The starting design is a 91-residue minibinder set against a bacterial CBS domain-containing protein, on a mostly helical surface bordered by an arginine-rich loop.

Target sequence: MANVQSILDQKGSAVFSISPEDALSHALLQLTEHKIGALLVLNEQGDIKGILSERDIIRHFSKKLEHLNTAQIKVREVMTTGVTYVKPHQSLEDCLQLMTAGRFRHLPVVDGEKVVGMISIGDVVKSALEERDFQIGELEHYITNAY

Starting design: MPDFDFEELTAEEAKRRLRRIIERARSPRKRRIAEEALRLIESDPEFAEQGMPLLIWLLEKYGDEEIAEAFLEYLEGEIDAREFLERIRRQ

The binder's helices 4, 5 and 6 lay hydrophobic side chains, including Trp57, Phe71, Tyr74, Phe84 and Leu85, over a patch formed by the target's Leu92, Leu96, Ile121, Val125 and Leu129. Binder helix 3 and the loop before it face the target's Arg55, Arg103 and Arg105. All structures and outcomes here come from a prediction model and may not reflect real binding.

## Glu8→Asp

Binder Glu8 sits in a loop and only grazes the target's Lys35 and Ile36. The Glu8→Asp variant is predicted to bind about as well as the starting design, which remains the working design. The shorter acid brushes the target's Gly37 and Arg105, and binder Gln50 gains a hydrogen bond to the backbone of target Phe104. One marginal contact seems simply to replace another.

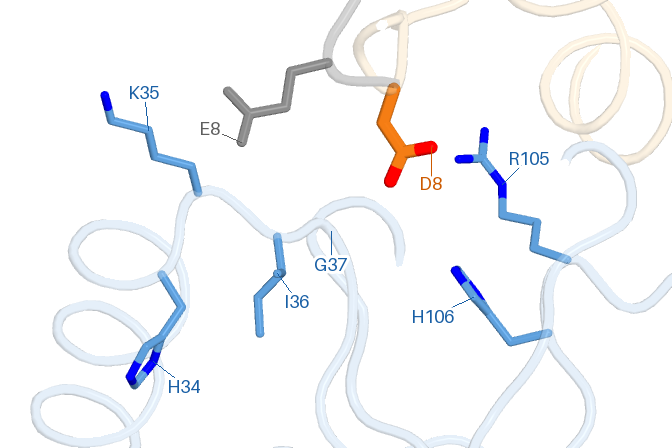
Glu8→Asp near target Lys35, Ile36, Gly37 and Arg105, with the old side chain gray, the new one orange and target residues blue. These views use one predicted model apiece and draw its polar contacts as dashes; the text follows the consensus of the predictions, so the two can differ.

## Gln50→Leu

Gln50, in binder helix 3, rests against the target's Arg105. Judged against the working design, the Gln50→Leu variant's predicted hold is firmer, and the mutation is carried forward. Leucine keeps the Arg105 contact and also reaches the target's Thr100 and Ile121. A nonpolar side chain probably suits this spot because it extends the hydrophobic interface without burying a polar amide.

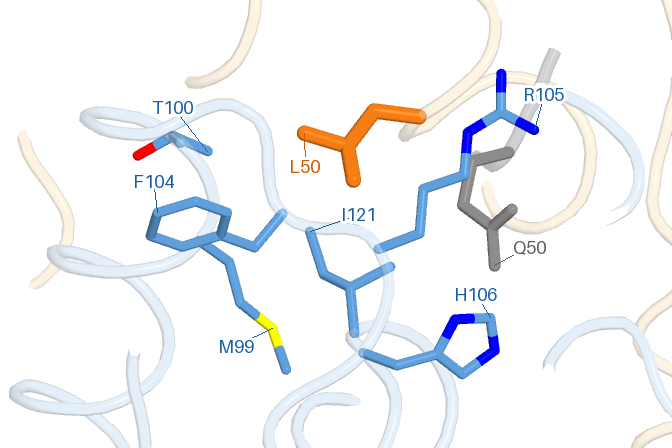
Gln50→Leu with target Thr100, Arg105 and Ile121.

## Leu58→Ile

Leu58, in binder helix 4, makes only glancing contact with the target's Leu129. The computed binding call for Leu58→Ile is no change, so leucine stays. Isoleucine skims target Val125 instead, and small contacts appear elsewhere with the target's Arg105 and Arg132. Neither isomer engages the target closely, which may explain the indifference.

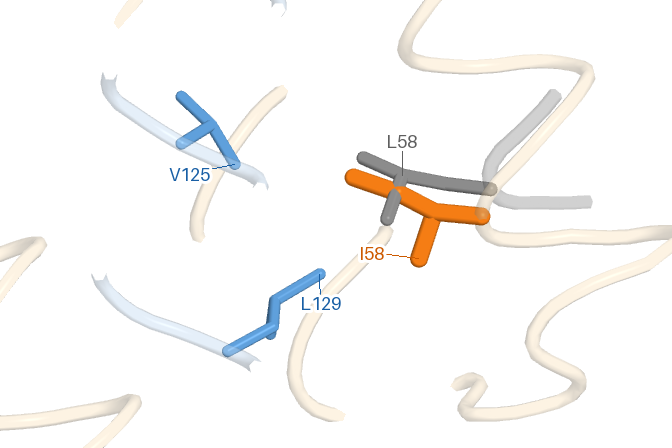
Leu58→Ile with target Val125 and Leu129.

## Tyr62→His

Tyr62, in binder helix 4, lies against the target's Leu129 and hydrogen-bonds to its Arg132. The binder with Tyr62→His is predicted to underperform the working design and is dropped. Histidine only just reaches Arg132, while binder Met1 and Trp57 lose their packing on Leu129 and binder Leu54 loses target Gly122. The smaller, more polar ring apparently cannot both cover the leucine and bond to the arginine, and its neighbors loosen with it.

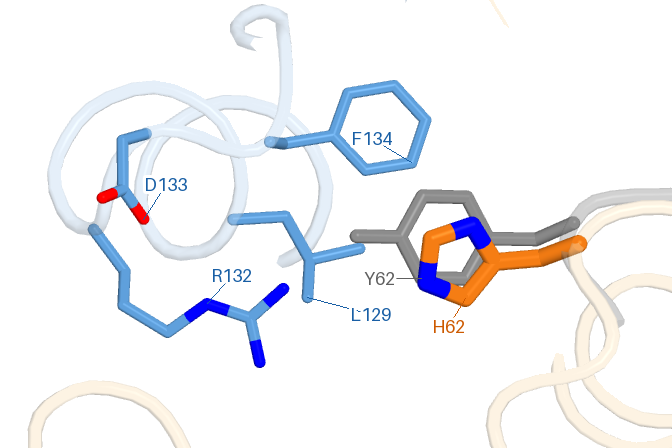
Tyr62→His with target Leu129, Arg132 and Asp133.

## Ala81→Lys

Ala81, in binder helix 6, sits against the target's Leu96. The binder with Ala81→Lys is expected to bind far less avidly than the working design, so alanine stays. No reliable bound arrangement emerges, leaving no new contacts to inspect. A likely explanation is that a long, charged side chain cannot fit where a methyl group meets a hydrophobic surface, even with the target's acidic Glu93 nearby.

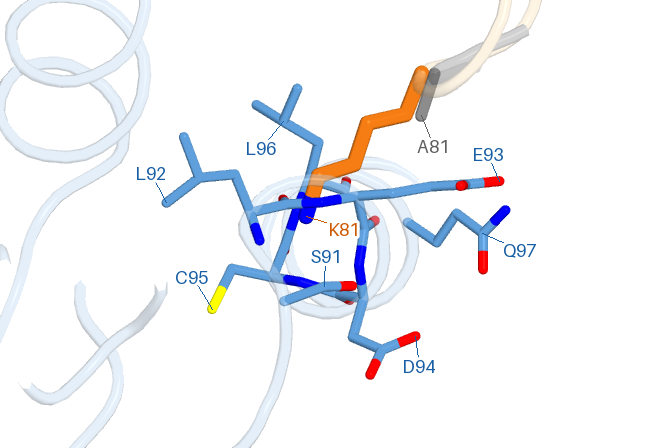
Ala81→Lys laid onto the earlier design's pose, with target Leu92, Glu93, Leu96 and Gln97.

## Pro53→Asp/Leu54→Val

In binder helix 4, Pro53 has no consistent contact with the target, while Leu54 presses on the target's Gly122 and Val125. When Pro53→Asp/Leu54→Val is introduced, predicted binding improves, and both mutations join Leu50 in the working design.

Asp53 forms a salt bridge with target Arg105, and Val54 keeps the Val125 contact. Binder Leu50 adds packing on target Arg103 and a backbone hydrogen bond to Arg105. In exchange, binder Glu49 gives up a salt bridge to Arg105, and binder Phe47 and Tyr74 each lose an interaction with target Thr100. The new charge pair is a plausible cause, but the smaller valine may also let the helix settle, and neither mutation is tested alone.

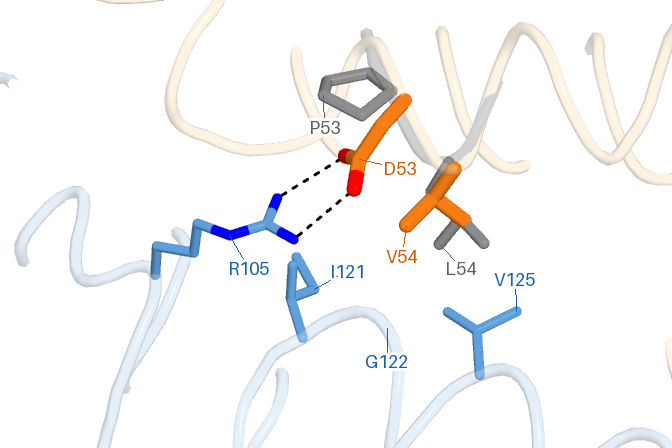
Pro53→Asp/Leu54→Val with target Arg105, Ile121, Gly122 and Val125.

## Ile88→Val

Ile88, in binder helix 6, contacts the target's Ala128, Leu129 and Arg132. The Ile88→Val variant's modelled binding is unchanged, and isoleucine is retained. Valine keeps Ala128 and Arg132 but falls short of Leu129. That contact may be dispensable because several other binder residues already cover the leucine.

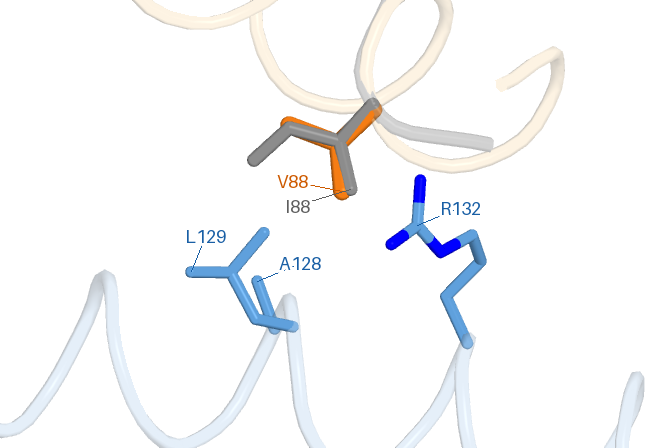
Ile88→Val with target Ala128, Leu129 and Arg132.

## Met1→Leu

Met1, at the binder's N-terminus, leans on the target's Leu129 and Glu130. Against the working design, the Met1→Leu variant's predicted hold is neither firmer nor looser, so methionine stays. Leucine makes the same contacts, suggesting that either medium-sized hydrophobic side chain serves here.

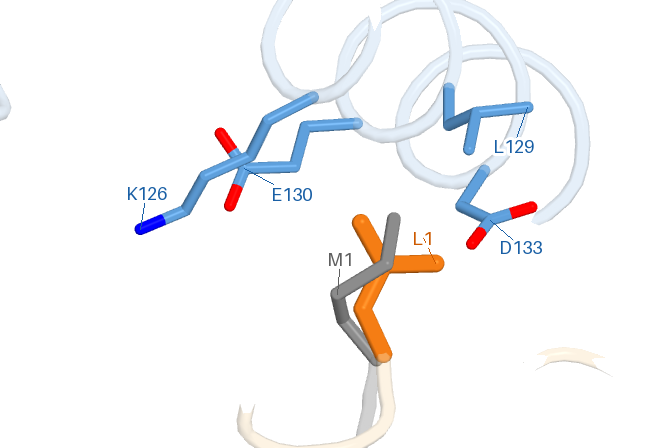
Met1→Leu with target Leu129 and Glu130.

## Phe4→Leu/Arg89→Lys

Binder Phe4, in a loop, has no lasting contact with the target, and Arg89, in binder helix 6, merely brushes the target's Arg132. The predicted call for Phe4→Leu/Arg89→Lys is no change, and neither is kept. Leu4 grazes target Lys126, and Lys89 grazes the target's own Met1 and Arg132. Both are conservative swaps at the fringe, where there is probably little to gain or lose.

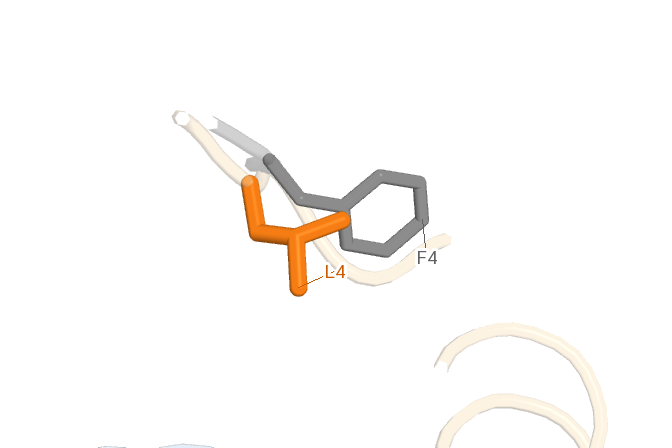
Phe4→Leu, with no target residue close enough to be drawn.

## Leu58→Ile/Ile88→Tyr

Binder Leu58 lightly touches the target's Leu129, while binder Ile88 rests on its Ala128, Leu129 and Arg132. The binder with Leu58→Ile/Ile88→Tyr is predicted to fall behind the working design and is set aside.

Ile58 again skims target Val125. Tyr88 keeps Ala128 and Arg132, adding a backbone hydrogen bond to the latter, but loses Leu129. Binder Tyr62 picks up target Asp133, while binder Phe84 comes off target Val125. Since Leu58→Ile was neutral in an earlier background, tyrosine is the likelier cause, though it is not tested alone. Valine at 88 also lost Leu129 without penalty, so the trouble may be the ring's bulk disturbing nearby packing.

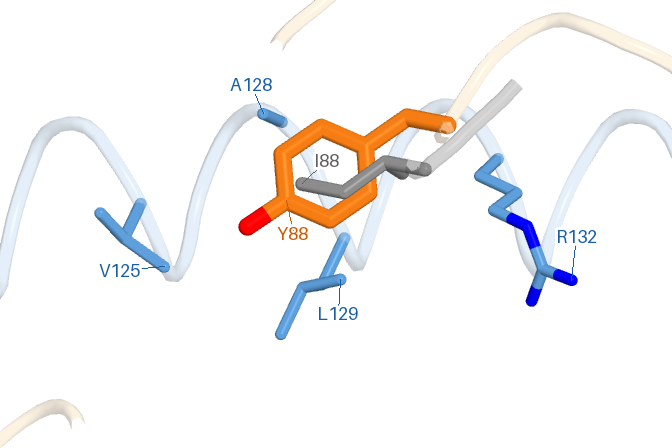
Ile88→Tyr with target Val125, Ala128, Leu129 and Arg132.

## Glu73→Arg

Glu73, in binder helix 5, makes no persistent contact with the target. The binder with Glu73→Arg is expected to bind as avidly as the working design, which stays as it is. Arginine finds no partner either, although binder Leu50 slips off target Arg103. Reversing a charge away from the interface appears to matter little.

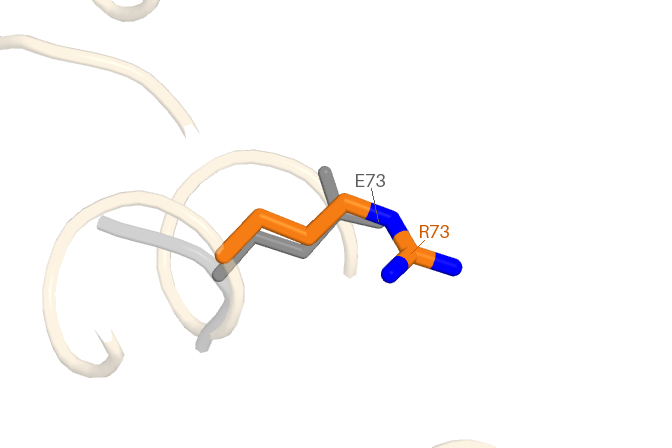
Glu73→Arg, with no target residue close enough to be drawn.

## Glu8→Pro/Ile88→Val

In the working design, binder Glu8 now forms a salt bridge with target Arg105 but also lies near the like-charged target Glu54. Binder Ile88 contacts the target's Ala128, Leu129 and Arg132. With Glu8→Pro/Ile88→Val, computed binding is left essentially unchanged, and neither is adopted. Proline still rests on Arg105, and valine again misses Leu129. As Ile88→Val is neutral alone, proline seems neutral too, perhaps because it removes an attraction and a repulsion together.

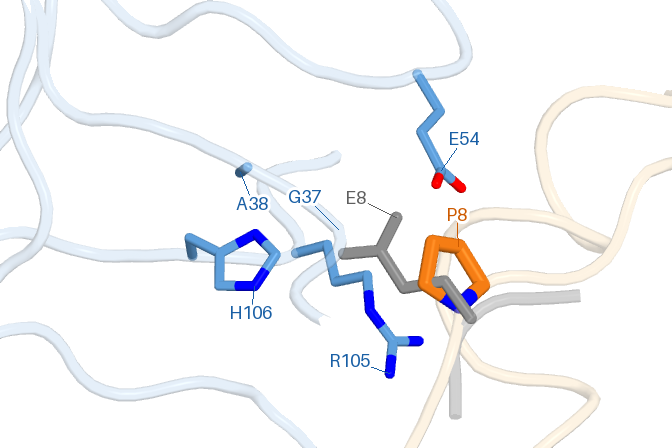
Glu8→Pro with target Gly37, Glu54 and Arg105.

## Asp64→His

Binder Asp64, in a loop, now makes only faint contact with the target's Arg132. The Asp64→His variant is predicted to bind no better and no worse, so aspartate remains. Histidine hydrogen-bonds to Arg132, and binder Gln91 adds a backbone hydrogen bond to the same residue. Such bonds at the rim probably compete with water and bring little net benefit.

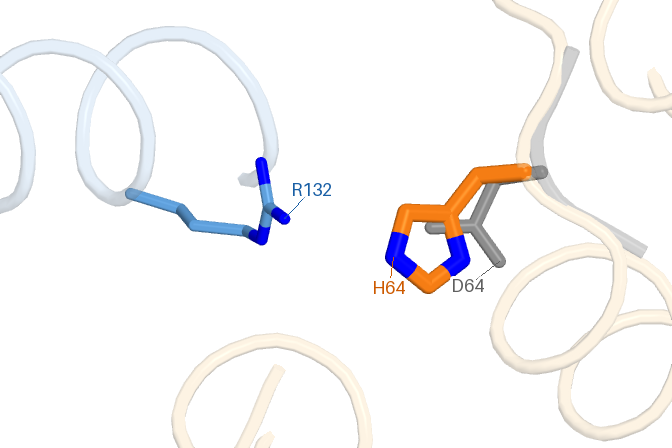
Asp64→His with target Arg132.

## Phe6→Tyr/Glu46→Met

Binder Phe6, in a loop, lies on the target's Gly122, and Glu46, in binder helix 3, forms a salt bridge with target Arg103. The Phe6→Tyr/Glu46→Met variant's modelled hold is about level with the working design's, and it is not carried forward. Tyr6 only brushes the target's Arg105, Ser120 and Gly122, and Met46 its Arg55 and Arg103. Two definite contacts fade without evident cost, which the contacts alone do not explain.

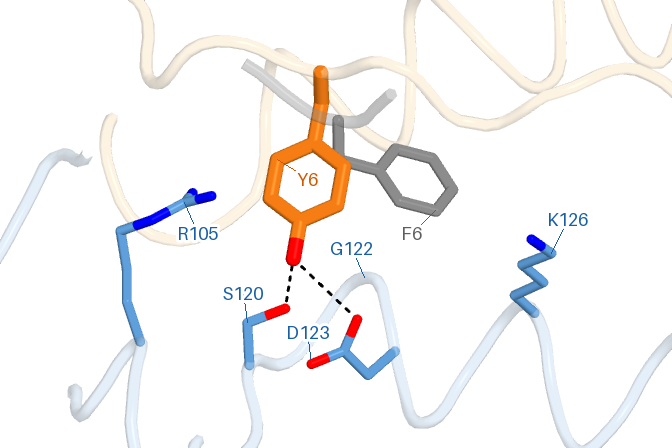
Phe6→Tyr with target Arg105, Ser120 and Gly122.

## Glu8→Arg

Binder Glu8 is paired with the target's Arg105 and close to its Glu54. The predicted call for Glu8→Arg is no change, and glutamate stays. Arginine switches partners, forming a salt bridge with Glu54 and resting on target Gly37. With aspartate and proline also tolerated, this loop position seems to have no strong preference, possibly because the target offers both charges here.

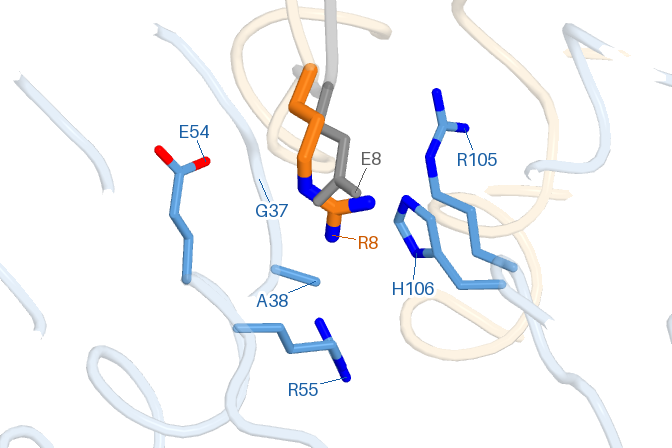
Glu8→Arg with target Gly37, Glu54 and Arg105.

## Tyr62→Met/Leu85→Asn

Binder Tyr62 covers the target's Leu129 and hydrogen-bonds to its Arg132, while Leu85, in binder helix 6, nestles against the target's Leu92, Glu93 and Leu96. The binder with Tyr62→Met/Leu85→Asn is predicted to underperform the working design by a wide margin and is discarded. The model cannot place it on the target with confidence. Methionine lacks tyrosine's ring and hydroxyl, and asparagine would put a polar amide against two leucines. Either could contribute, and this variant cannot separate them.

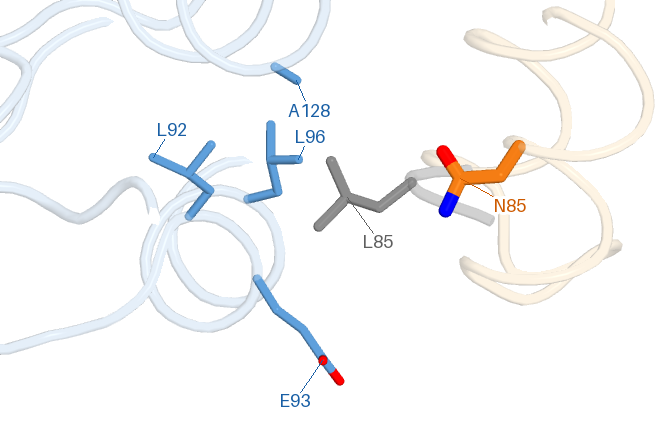
Leu85→Asn laid onto the earlier design's pose, with target Leu92, Glu93 and Leu96.

## What the target wants from a binder

The best design overall carries Gln50→Leu/Pro53→Asp/Leu54→Val. It is predicted to bind better than the starting design, with a confidently modelled interface.

Final design: MPDFDFEELTAEEAKRRLRRIIERARSPRKRRIAEEALRLIESDPEFAELGMDVLIWLLEKYGDEEIAEAFLEYLEGEIDAREFLERIRRQ

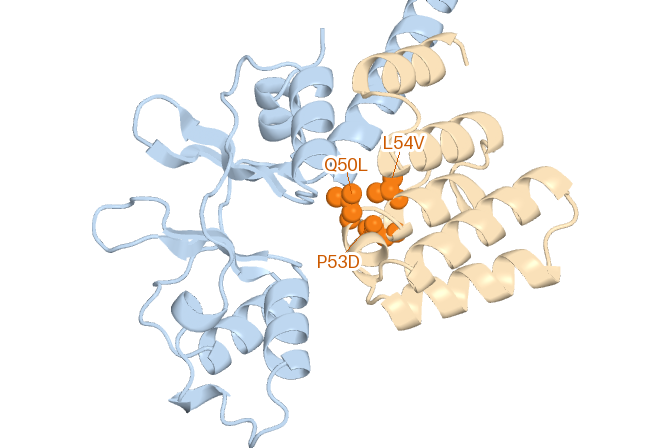
The whole final complex, with the target pale blue, the binder pale orange and the side chains that differ from the start as orange spheres.

The predictions favor close hydrophobic cover from the target's Leu92 and Leu96 across Ile121 and Val125 to Leu129. Binder Trp57, Ile67, Phe71, Tyr74 and Phe84 supply much of it, though none is varied here. Among the tested binder positions, the preferred side chains are a small alanine at 81, leucine at 85 (changed only together with 62), a compact isoleucine or valine at 88, and tyrosine at 62 to span target Leu129 and Arg132. Beside the target's arginine-rich loop, the model prefers leucine at binder position 50, and aspartate at 53 facing Arg105 together with valine at 54.

The predictions argue against a long, charged residue at binder position 81 and against replacing Tyr62, and less certainly against a polar residue at 85 or a bulky ring at 88. The mutations tried at peripheral binder positions such as 1, 8, 64 and 73 leave predicted binding about the same, even when they create a hydrogen bond or salt bridge.